Nanobody design against a sigma factor domain

The target is the RNA polymerase sigma factor 70 region 4 type 2 domain-containing protein from Planctomycetes bacterium RBG_19FT_COMBO_48_8.

Target sequence: MVEEISQRINNAMAHLPYEQQEVVIMHLQGELKFKEIAKAQGVSVGTVQSRYLYGLRKLRSLLNGEMEK

Starting nanobody, numbered sequentially along the chain: QVQLVESGGGLVQTGGSLRLSCAASGRTSSILATGWFRQAPGKEREFVSSILKYGGSTFYANSVKGRFTISRDNAKNTVYLQMNSLKAEDTAVYYCAALGFDLEGGGIKLQYDYWGQGTQVTVSS

Co-folded model of the target and the binder:
């Protein structure tokens, strides 16, 4: 069911470090560019890129590779 | 598809409060997070707050922590932003936005977002 999948995705999100959850939310939900997120988090663009990449890799792992980008 | 409708904006004095609502309709079962972004004239859009549909995780921009509270009523498919201790710098158009997913090719795709029309919040002294 679609709702059960939503719960699985939200549970996987909760396993990410907070800053990685923020980047995923800001970038995907808000369409903020990485440089805008970097300003908001007070870190370099490279750090934001790493948080996003690690966040997505962790989500894919927790969802057993079912997630596509 | 998902449609978002904001309400609750307006003119308020510094120190005052407003409560924004964001009602979702359509394919709401695929929503993962709903939240708020804002844009003041001449500035880039900035993140305000977001809440996951399940699990209760909330996120706040540093500029609003302690003053704004996000909450969710899943039965009504509505997300609320309670804004207290409002300041002049909170003046902006506030947009509701949702993150959703789709099932394509047998996989989960976190690709789409939805935006409301925006509601003006003006804080004056």
């Amino acid at each position: 069911m679609v709702e059960e999948i939503s719960q699985r995705i939200n549970n996987a999100m909760a396993h990410l470090p907070y800053e990685q959850q923020e980047v995923v939310i800001m970038h995907l939900q808000g369409e903020l560019k990485f440089k805008e997120i970097a300003k908001a988090q007070g870190v370099s663009v490279g750090t934001v890129q790493s948080r996003y990449l690690y966040g997505l890799r962790k989500l894919r792992s927790l969802l057993n590779g079912e997630m596509e980008k | 598809q998902v449609q978002l409708v904001e309400s609750g904006g307006g003119l308020v004095q510094t120190g005052g409060s407003l409560r924004l609502s964001c009602a979702a309709s359509g394919r709401t079962s695929s929503i993962l997070a709903t939240g708020w972004f804002r844009q003041a004239p001449g500035k880039e859009r900035e993140f305000v707050s977001s809440i996951l549909k399940y699990g209760g995780s909330t996120f706040y921009a540093n500029s609003v922590k302690g003053r704004f509270t996000i909450s969710r009523d899943n039965a009504k498919n509505t997300v609320y932003l309670q804004m207290n201790s409002l300041k002049a710098e909170d003046t902006a158009v506030y947009y509701c936005a949702a993150l959703g997913f789709d099932l394509e090719g047998g996989g989960i795709k976190l690709q789409y977002d939805y935006w409301g029309q925006g509601t003006q919040v003006t804080v004056s002294s």

All structures and binding outcomes here are predicted from modeled complexes, not measured.

1. Is L32F+G35D worth synthesizing for tighter binding? No, it is predicted to bind far worse than the starting design. In the binder's CDR1, L32 originally rests against target S6 and I9 and hydrogen-bonds through its backbone to N10, while G35 grazes target Q29. The mutant cannot be placed reliably, so crowding by the larger ring or the new acid is only a guess.

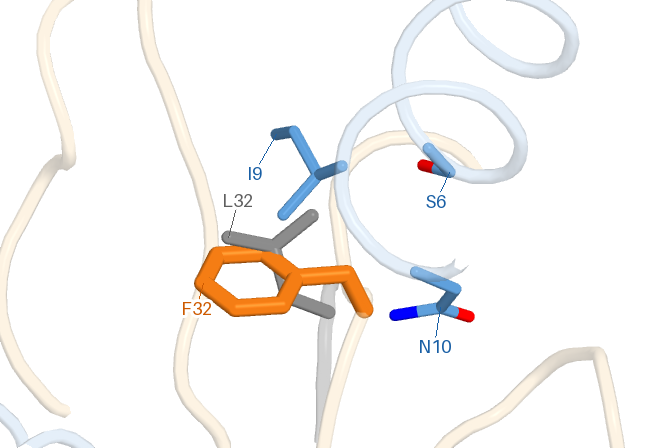
L32F near target S6, I9 and N10, with the old side chain gray, the new one orange and target residues blue. Only one of the repeated predictions is pictured each time, with dashes for its possible hydrogen bonds; the text goes by what most predictions agree on, which may be fewer bonds.

2. Up, down or flat: predicted binding after F101Y+K109S? Sharply down. In CDR3, F101 covers target V2, I5, S6 and I9. Tyrosine hydrogen-bonds to the V2 backbone but loses I5, and S109 gives up a faint contact with target E68. Binder L32 also loses its bond to target N10. A hydroxyl may suit this largely nonpolar patch poorly.

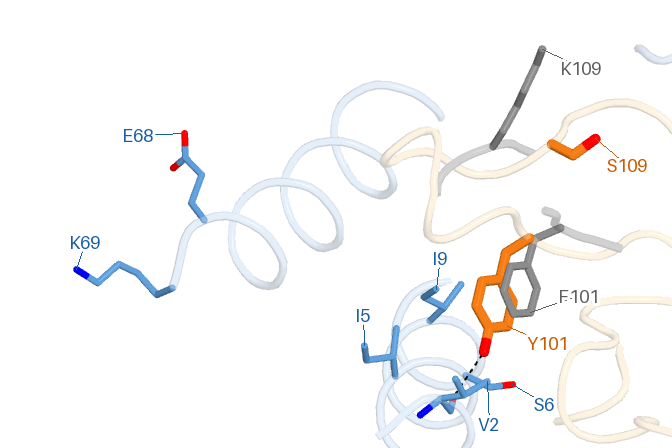
F101Y+K109S with target V2, I5, S6, I9, E68 and K69.

3. Should one expect G35Y+Y54H to boost binding? No, expect a decline. Binder Y35 reaches target I25 and Q29, but in CDR2, H54 loses tyrosine's hydrogen bond and packing with target E3. Binder F101 also leaves target I9. The added ring may fill space at the cost of shifting other contacts.

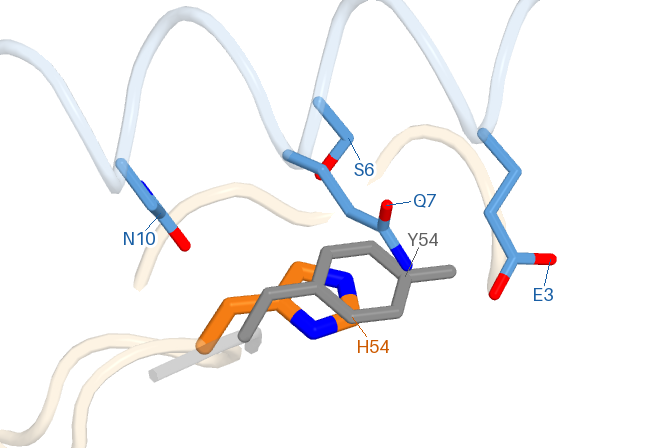
Y54H with target E3, S6, Q7 and N10.

4. What happens to binding with G35R+L52T+L99I? It is predicted to fall steeply. Beforehand, L52 in CDR2 lies against target N10 and M13, and L99 in CDR3 against target L28 and Q29. Both become beta-branched, while a long, charged side chain replaces glycine. No dependable complex emerges, so contacts cannot identify the cause.

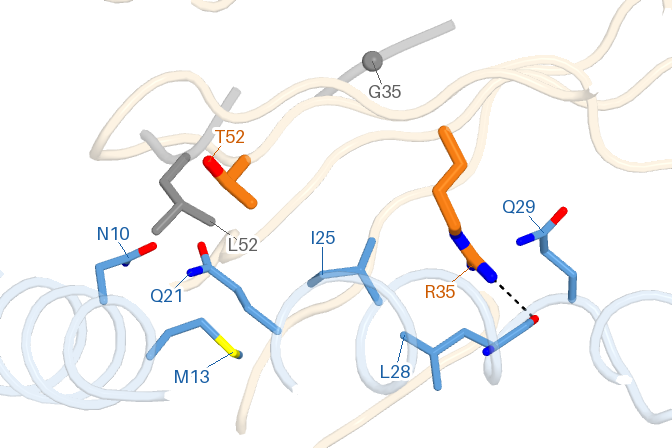
L52T+G35R with target N10, M13, Q21, I25, L28 and Q29.

5. Is it correct to say that G107L+Q111G outperforms the running best? Yes, it is predicted to bind better, and it becomes the running best. In CDR3, G107 only brushes target E66, whereas leucine lies against both E66 and E68, plausibly along their carbon stems. Binder position 111 makes no lasting contact either way. The added packing is the more visible explanation, though neither mutation is tested alone.

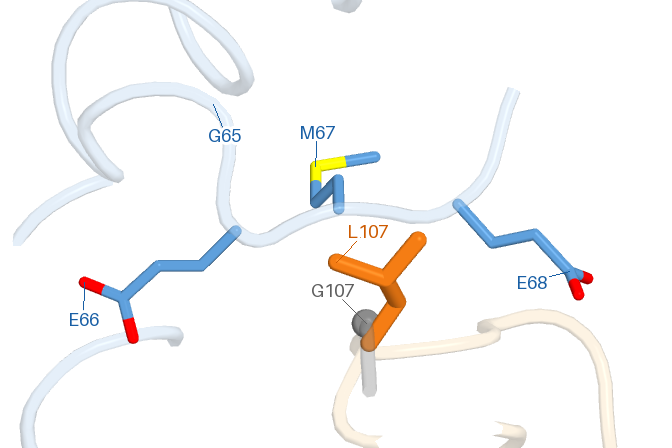
G107L with target G65, E66, M67 and E68.

6. Would F59Y+L107F be worth making for tighter binding? Probably not; predicted binding looks unchanged, and design 5 stays. In CDR2, Y59 keeps the ring's contacts with target Y18, Q21, E22 and I25 and adds a hydrogen bond to Q21, but binder S57 loses its own bond to that glutamine, perhaps an even trade. Binder F107 covers the same glutamates as leucine.

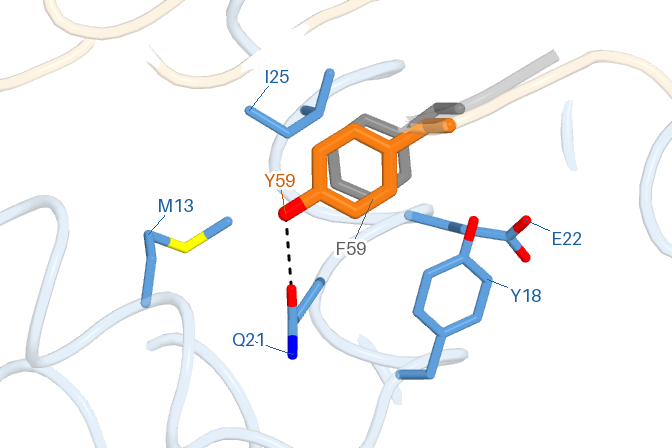
F59Y with target M13, Y18, Q21, E22 and I25.

7. Does modeled binding go up, go down or stay flat after S50D+L110I? It goes far down. In CDR2, S50 hydrogen-bonds to target Q29; aspartate loses that bond and puts a charge against nonpolar target I25. In CDR3, L110 nestles against target I9, L28 and M67, whereas isoleucine, branching nearer the backbone, makes only glancing contacts. Either loss could matter.

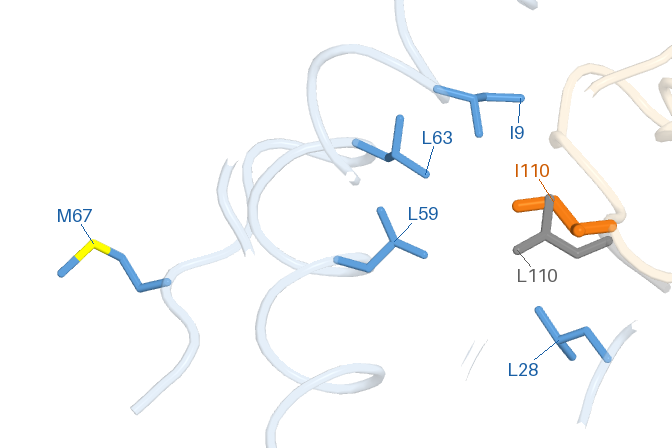
L110I with target I9, L28, L59, L63 and M67.

8. Should one expect a boost from L32V+A33S+S57N? Yes, a boost is predicted, and all three mutations carry forward. In CDR1, S33 hydrogen-bonds to target Q29, which alanine hardly reaches. The smaller binder V32 releases target S6 but keeps I9 and the backbone bond to N10. In CDR2, N57 preserves serine's bond to target Q21. The new bond to Q29 is a plausible, though unisolated, source of the gain.

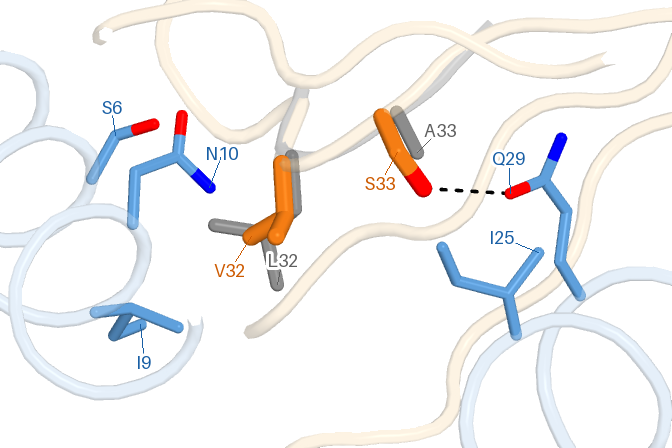
L32V+A33S with target S6, I9, N10, I25 and Q29.

9. How does binding respond to G55V+D113S? It is predicted to rise, giving a new running best. In CDR2, G55 has no stable contact, but valine meets target N10 and N11 and bonds to N10 through its backbone. In CDR3, D113 sits near the like charge of target E31; serine removes that repulsion and hydrogen-bonds to E31. Both mutations could contribute.

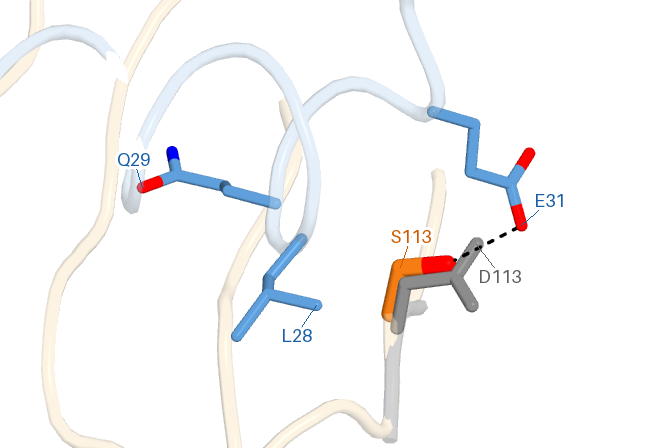
D113S with target L28, Q29 and E31.

10. Is it correct to say that S50H+L99S+F101I beats the running best? No, it is predicted to underperform badly. Binder H50 touches target I25 and Q29 without serine's hydrogen bond. S99 gains a backbone bond to target Q29 but abandons L28, and I101 keeps target I5 and I9 while losing V2 and S6. The smaller CDR3 side chains probably cover too little nonpolar surface.

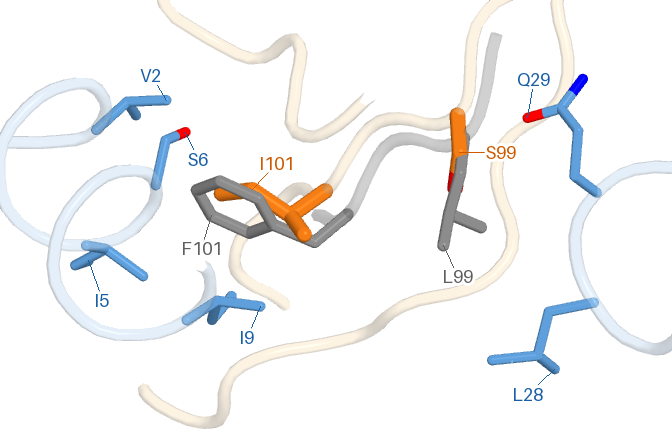
F101I+L99S with target V2, I5, S6, I9, L28 and Q29.

11. Is I31L+L52I worth synthesizing for tighter binding? No, it is predicted to bind worse. In CDR1, L31 keeps isoleucine's backbone bond to target S6. Binder I52 retains target M13 and adds contact with N10, yet binder V32 and V55 both lose their backbone bonds to N10. Even swapping isomers may disturb how the loops sit around that asparagine.

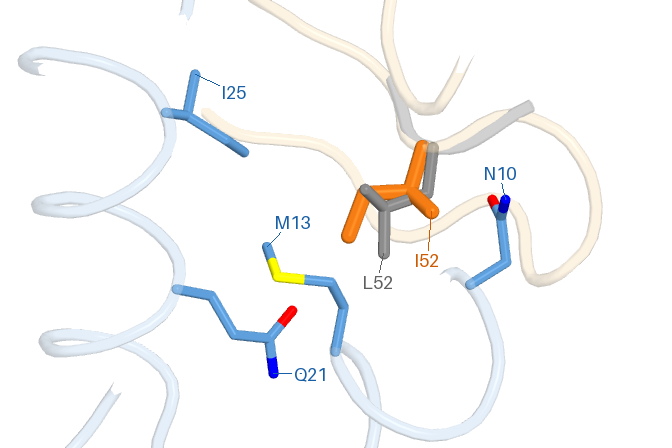
L52I with target N10, M13, Q21 and I25.

12. Up, down or flat: predicted binding after G35I+K53R+S113E? Steeply down. Binder I35 presses against target Q29, and R53 in CDR2 keeps lysine's backbone bond to target N10. Binder E113 loses serine's bond to target E31 and scarcely reaches Q29. An acid is probably unwelcome near E31, although bulk at binder position 35 may also hurt: every design replacing that glycine falls behind.

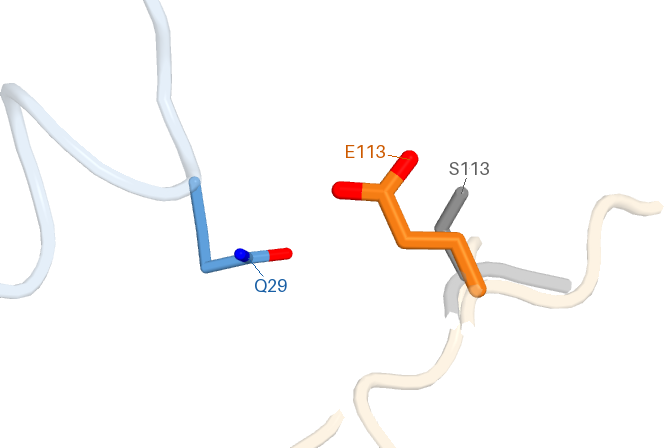
S113E near target Q29, with the old binder laid onto the new pose.

13. Should one expect S33Y+L52V+Y54D to boost binding? No, expect a large decline. Binder Y33 reaches target M13, I25 and Q21 but forfeits serine's bond to Q29. V52 trades target M13 for N10. D54 contacts only target N10, losing E3, S6 and Q7. Aspartate is probably too short to span that stretch of helix, and its charge may be unfavorable near E3.

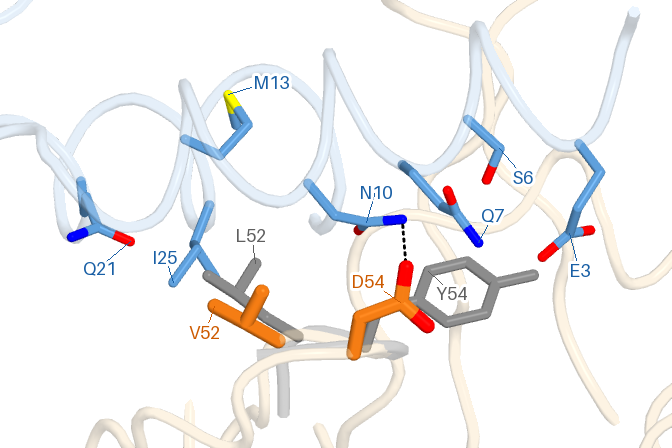
Y54D+L52V with target E3, S6, Q7, N10, M13, Q21 and I25.

14. What happens to binding with S50V+L52I+F101G? It is predicted to drop sharply. Binder V50 touches target I25 but has no hydroxyl for Q29, and I52 shifts from target M13 to N10. Binder G101 only skims target I5 and I9, leaving the ring's former patch largely uncovered. Each mutation removes an established contact, so the cost is probably shared.

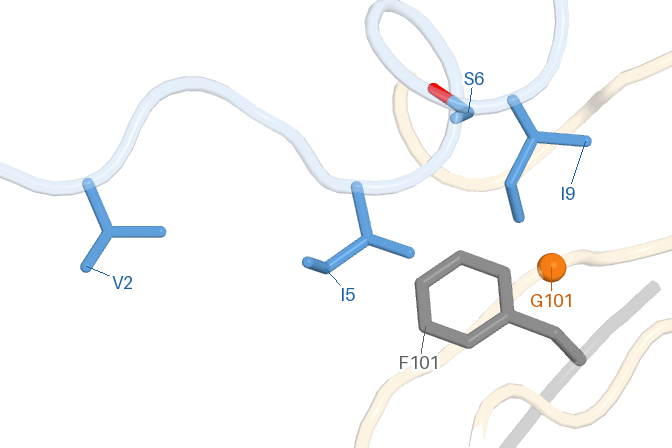
F101G with target V2, I5, S6 and I9.

15. Is it correct to say that S50H+G111R outperforms the running best? No, it is predicted to underperform. Binder G111 only grazes target L28, while arginine forms a salt bridge with E68. However, H50 exchanges serine's bond with target Q29 for one with Q21, and binder N57 loses its own bond to Q21. Every replacement of S50 loses the Q29 bond, suggesting that serine's small hydroxyl suits this spot.

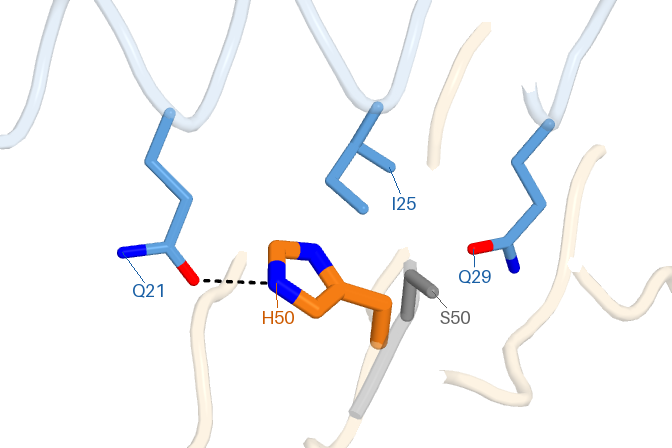
S50H with target Q21, I25 and Q29.

16. Would R27T+S33D+F101Y be worth making for tighter binding? No, weaker binding is predicted. In CDR1, T27 loses arginine's faint contact with target V2, and D33 keeps the bond to target Q29 but brings a charge against I25. Binder Y101 holds target I5, S6 and I9, though not V2. As in design 2, tyrosine covers the patch less completely, which may contribute.

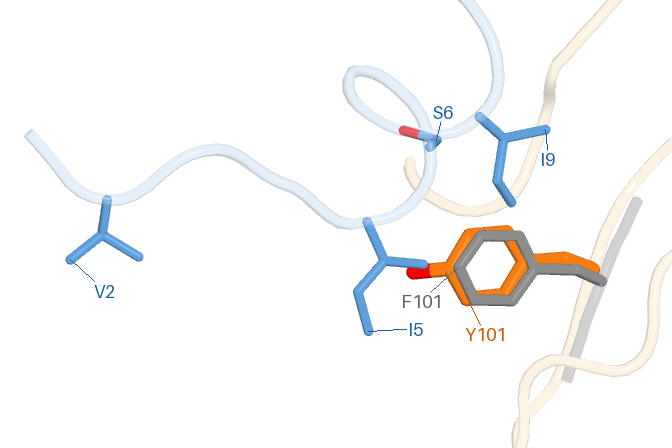
F101Y with target V2, I5, S6 and I9.

17. Does modeled binding go up, go down or stay flat after A97S+I108V? It stays about flat, and neither mutation is kept. In CDR3, S97 retains alanine's backbone bond to target Q29 and adds one to that residue's backbone. V108 loses packing against target I5 and E66 but keeps M67 and the backbone pairing with E66 and E68. That pairing may matter more than side-chain length, or the two mutations may offset each other.

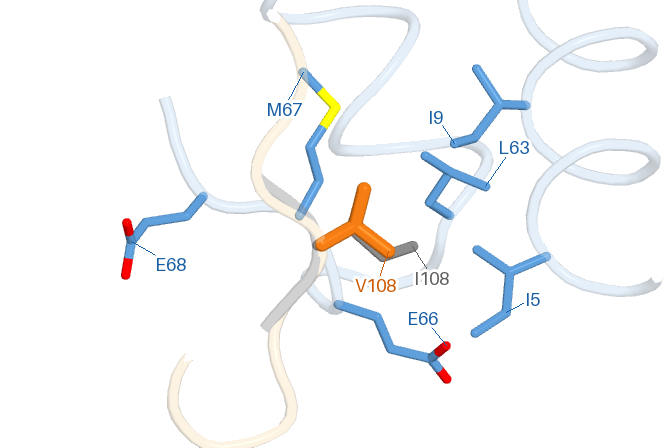
I108V with target I5, I9, L63, E66, M67 and E68.

18. Should one expect a boost from Y54K+L107F? No, expect essentially no change; the running best stands. Binder K54 forms a salt bridge with target E3 while preserving tyrosine's contacts with S6, Q7 and N10, so a long side chain seems able to stand in for the ring. Binder F107 again matches leucine's contacts with target E66 and E68.

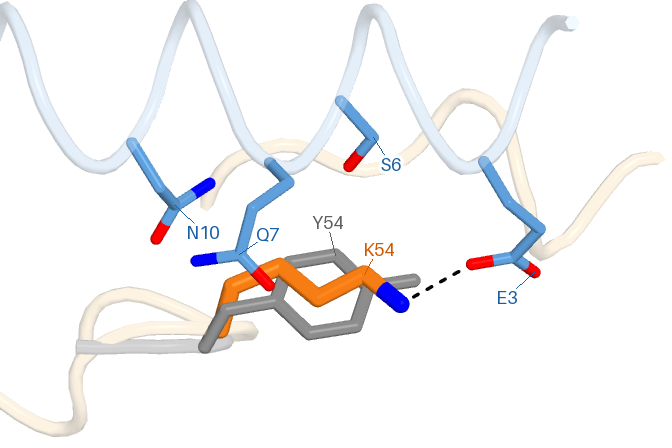
Y54K with target E3, S6, Q7 and N10.

The best overall is design 9, which carries L32V+A33S+G55V+S57N+G107L+Q111G+D113S. It has a confidently modeled interface and is predicted to bind far better than the starting design.

Final sequence: QVQLVESGGGLVQTGGSLRLSCAASGRTSSIVSTGWFRQAPGKEREFVSSILKYVGNTFYANSVKGRFTISRDNAKNTVYLQMNSLKAEDTAVYYCAALGFDLEGGLIKLGYSYWGQGTQVTVSS

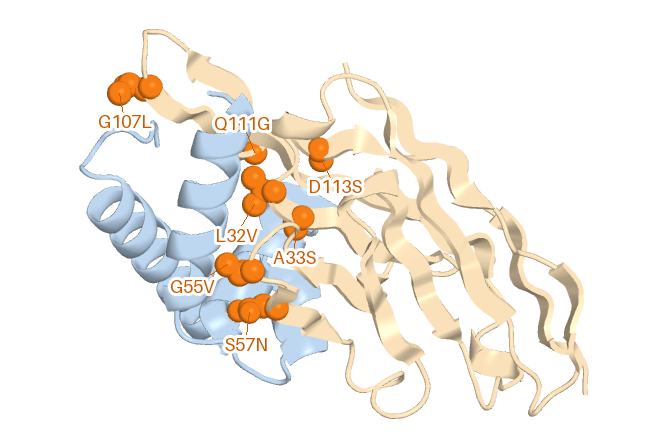
The final complex, with the target pale blue, the binder pale orange and side chains that differ from the start as orange spheres.

The predictions favor a binder that combines nonpolar coverage with well-placed hydrogen bonds, although mutations tested in groups leave individual contributions uncertain. For coverage, they favor binder F101 over target V2, I5, S6 and I9, binder L52 against target M13, and binder L99 and L110 against target L28. Target N10 takes backbone bonds from binder V32, K53, Y54 and V55, and position 54 appears to need reach, from tyrosine or lysine.

Around target Q29 and E31, the predictions favor small hydrogen-bonding side chains: serines at binder positions 33, 50 and 113. Along target E66 to E68, they favor backbone pairing through binder position 108, with leucine or phenylalanine at 107. They argue against replacing binder G35 or S50, shrinking F101 or adding a hydroxyl to it, putting beta-branched residues at binder positions 52 or 110, and placing acids near target E3, I25 or E31.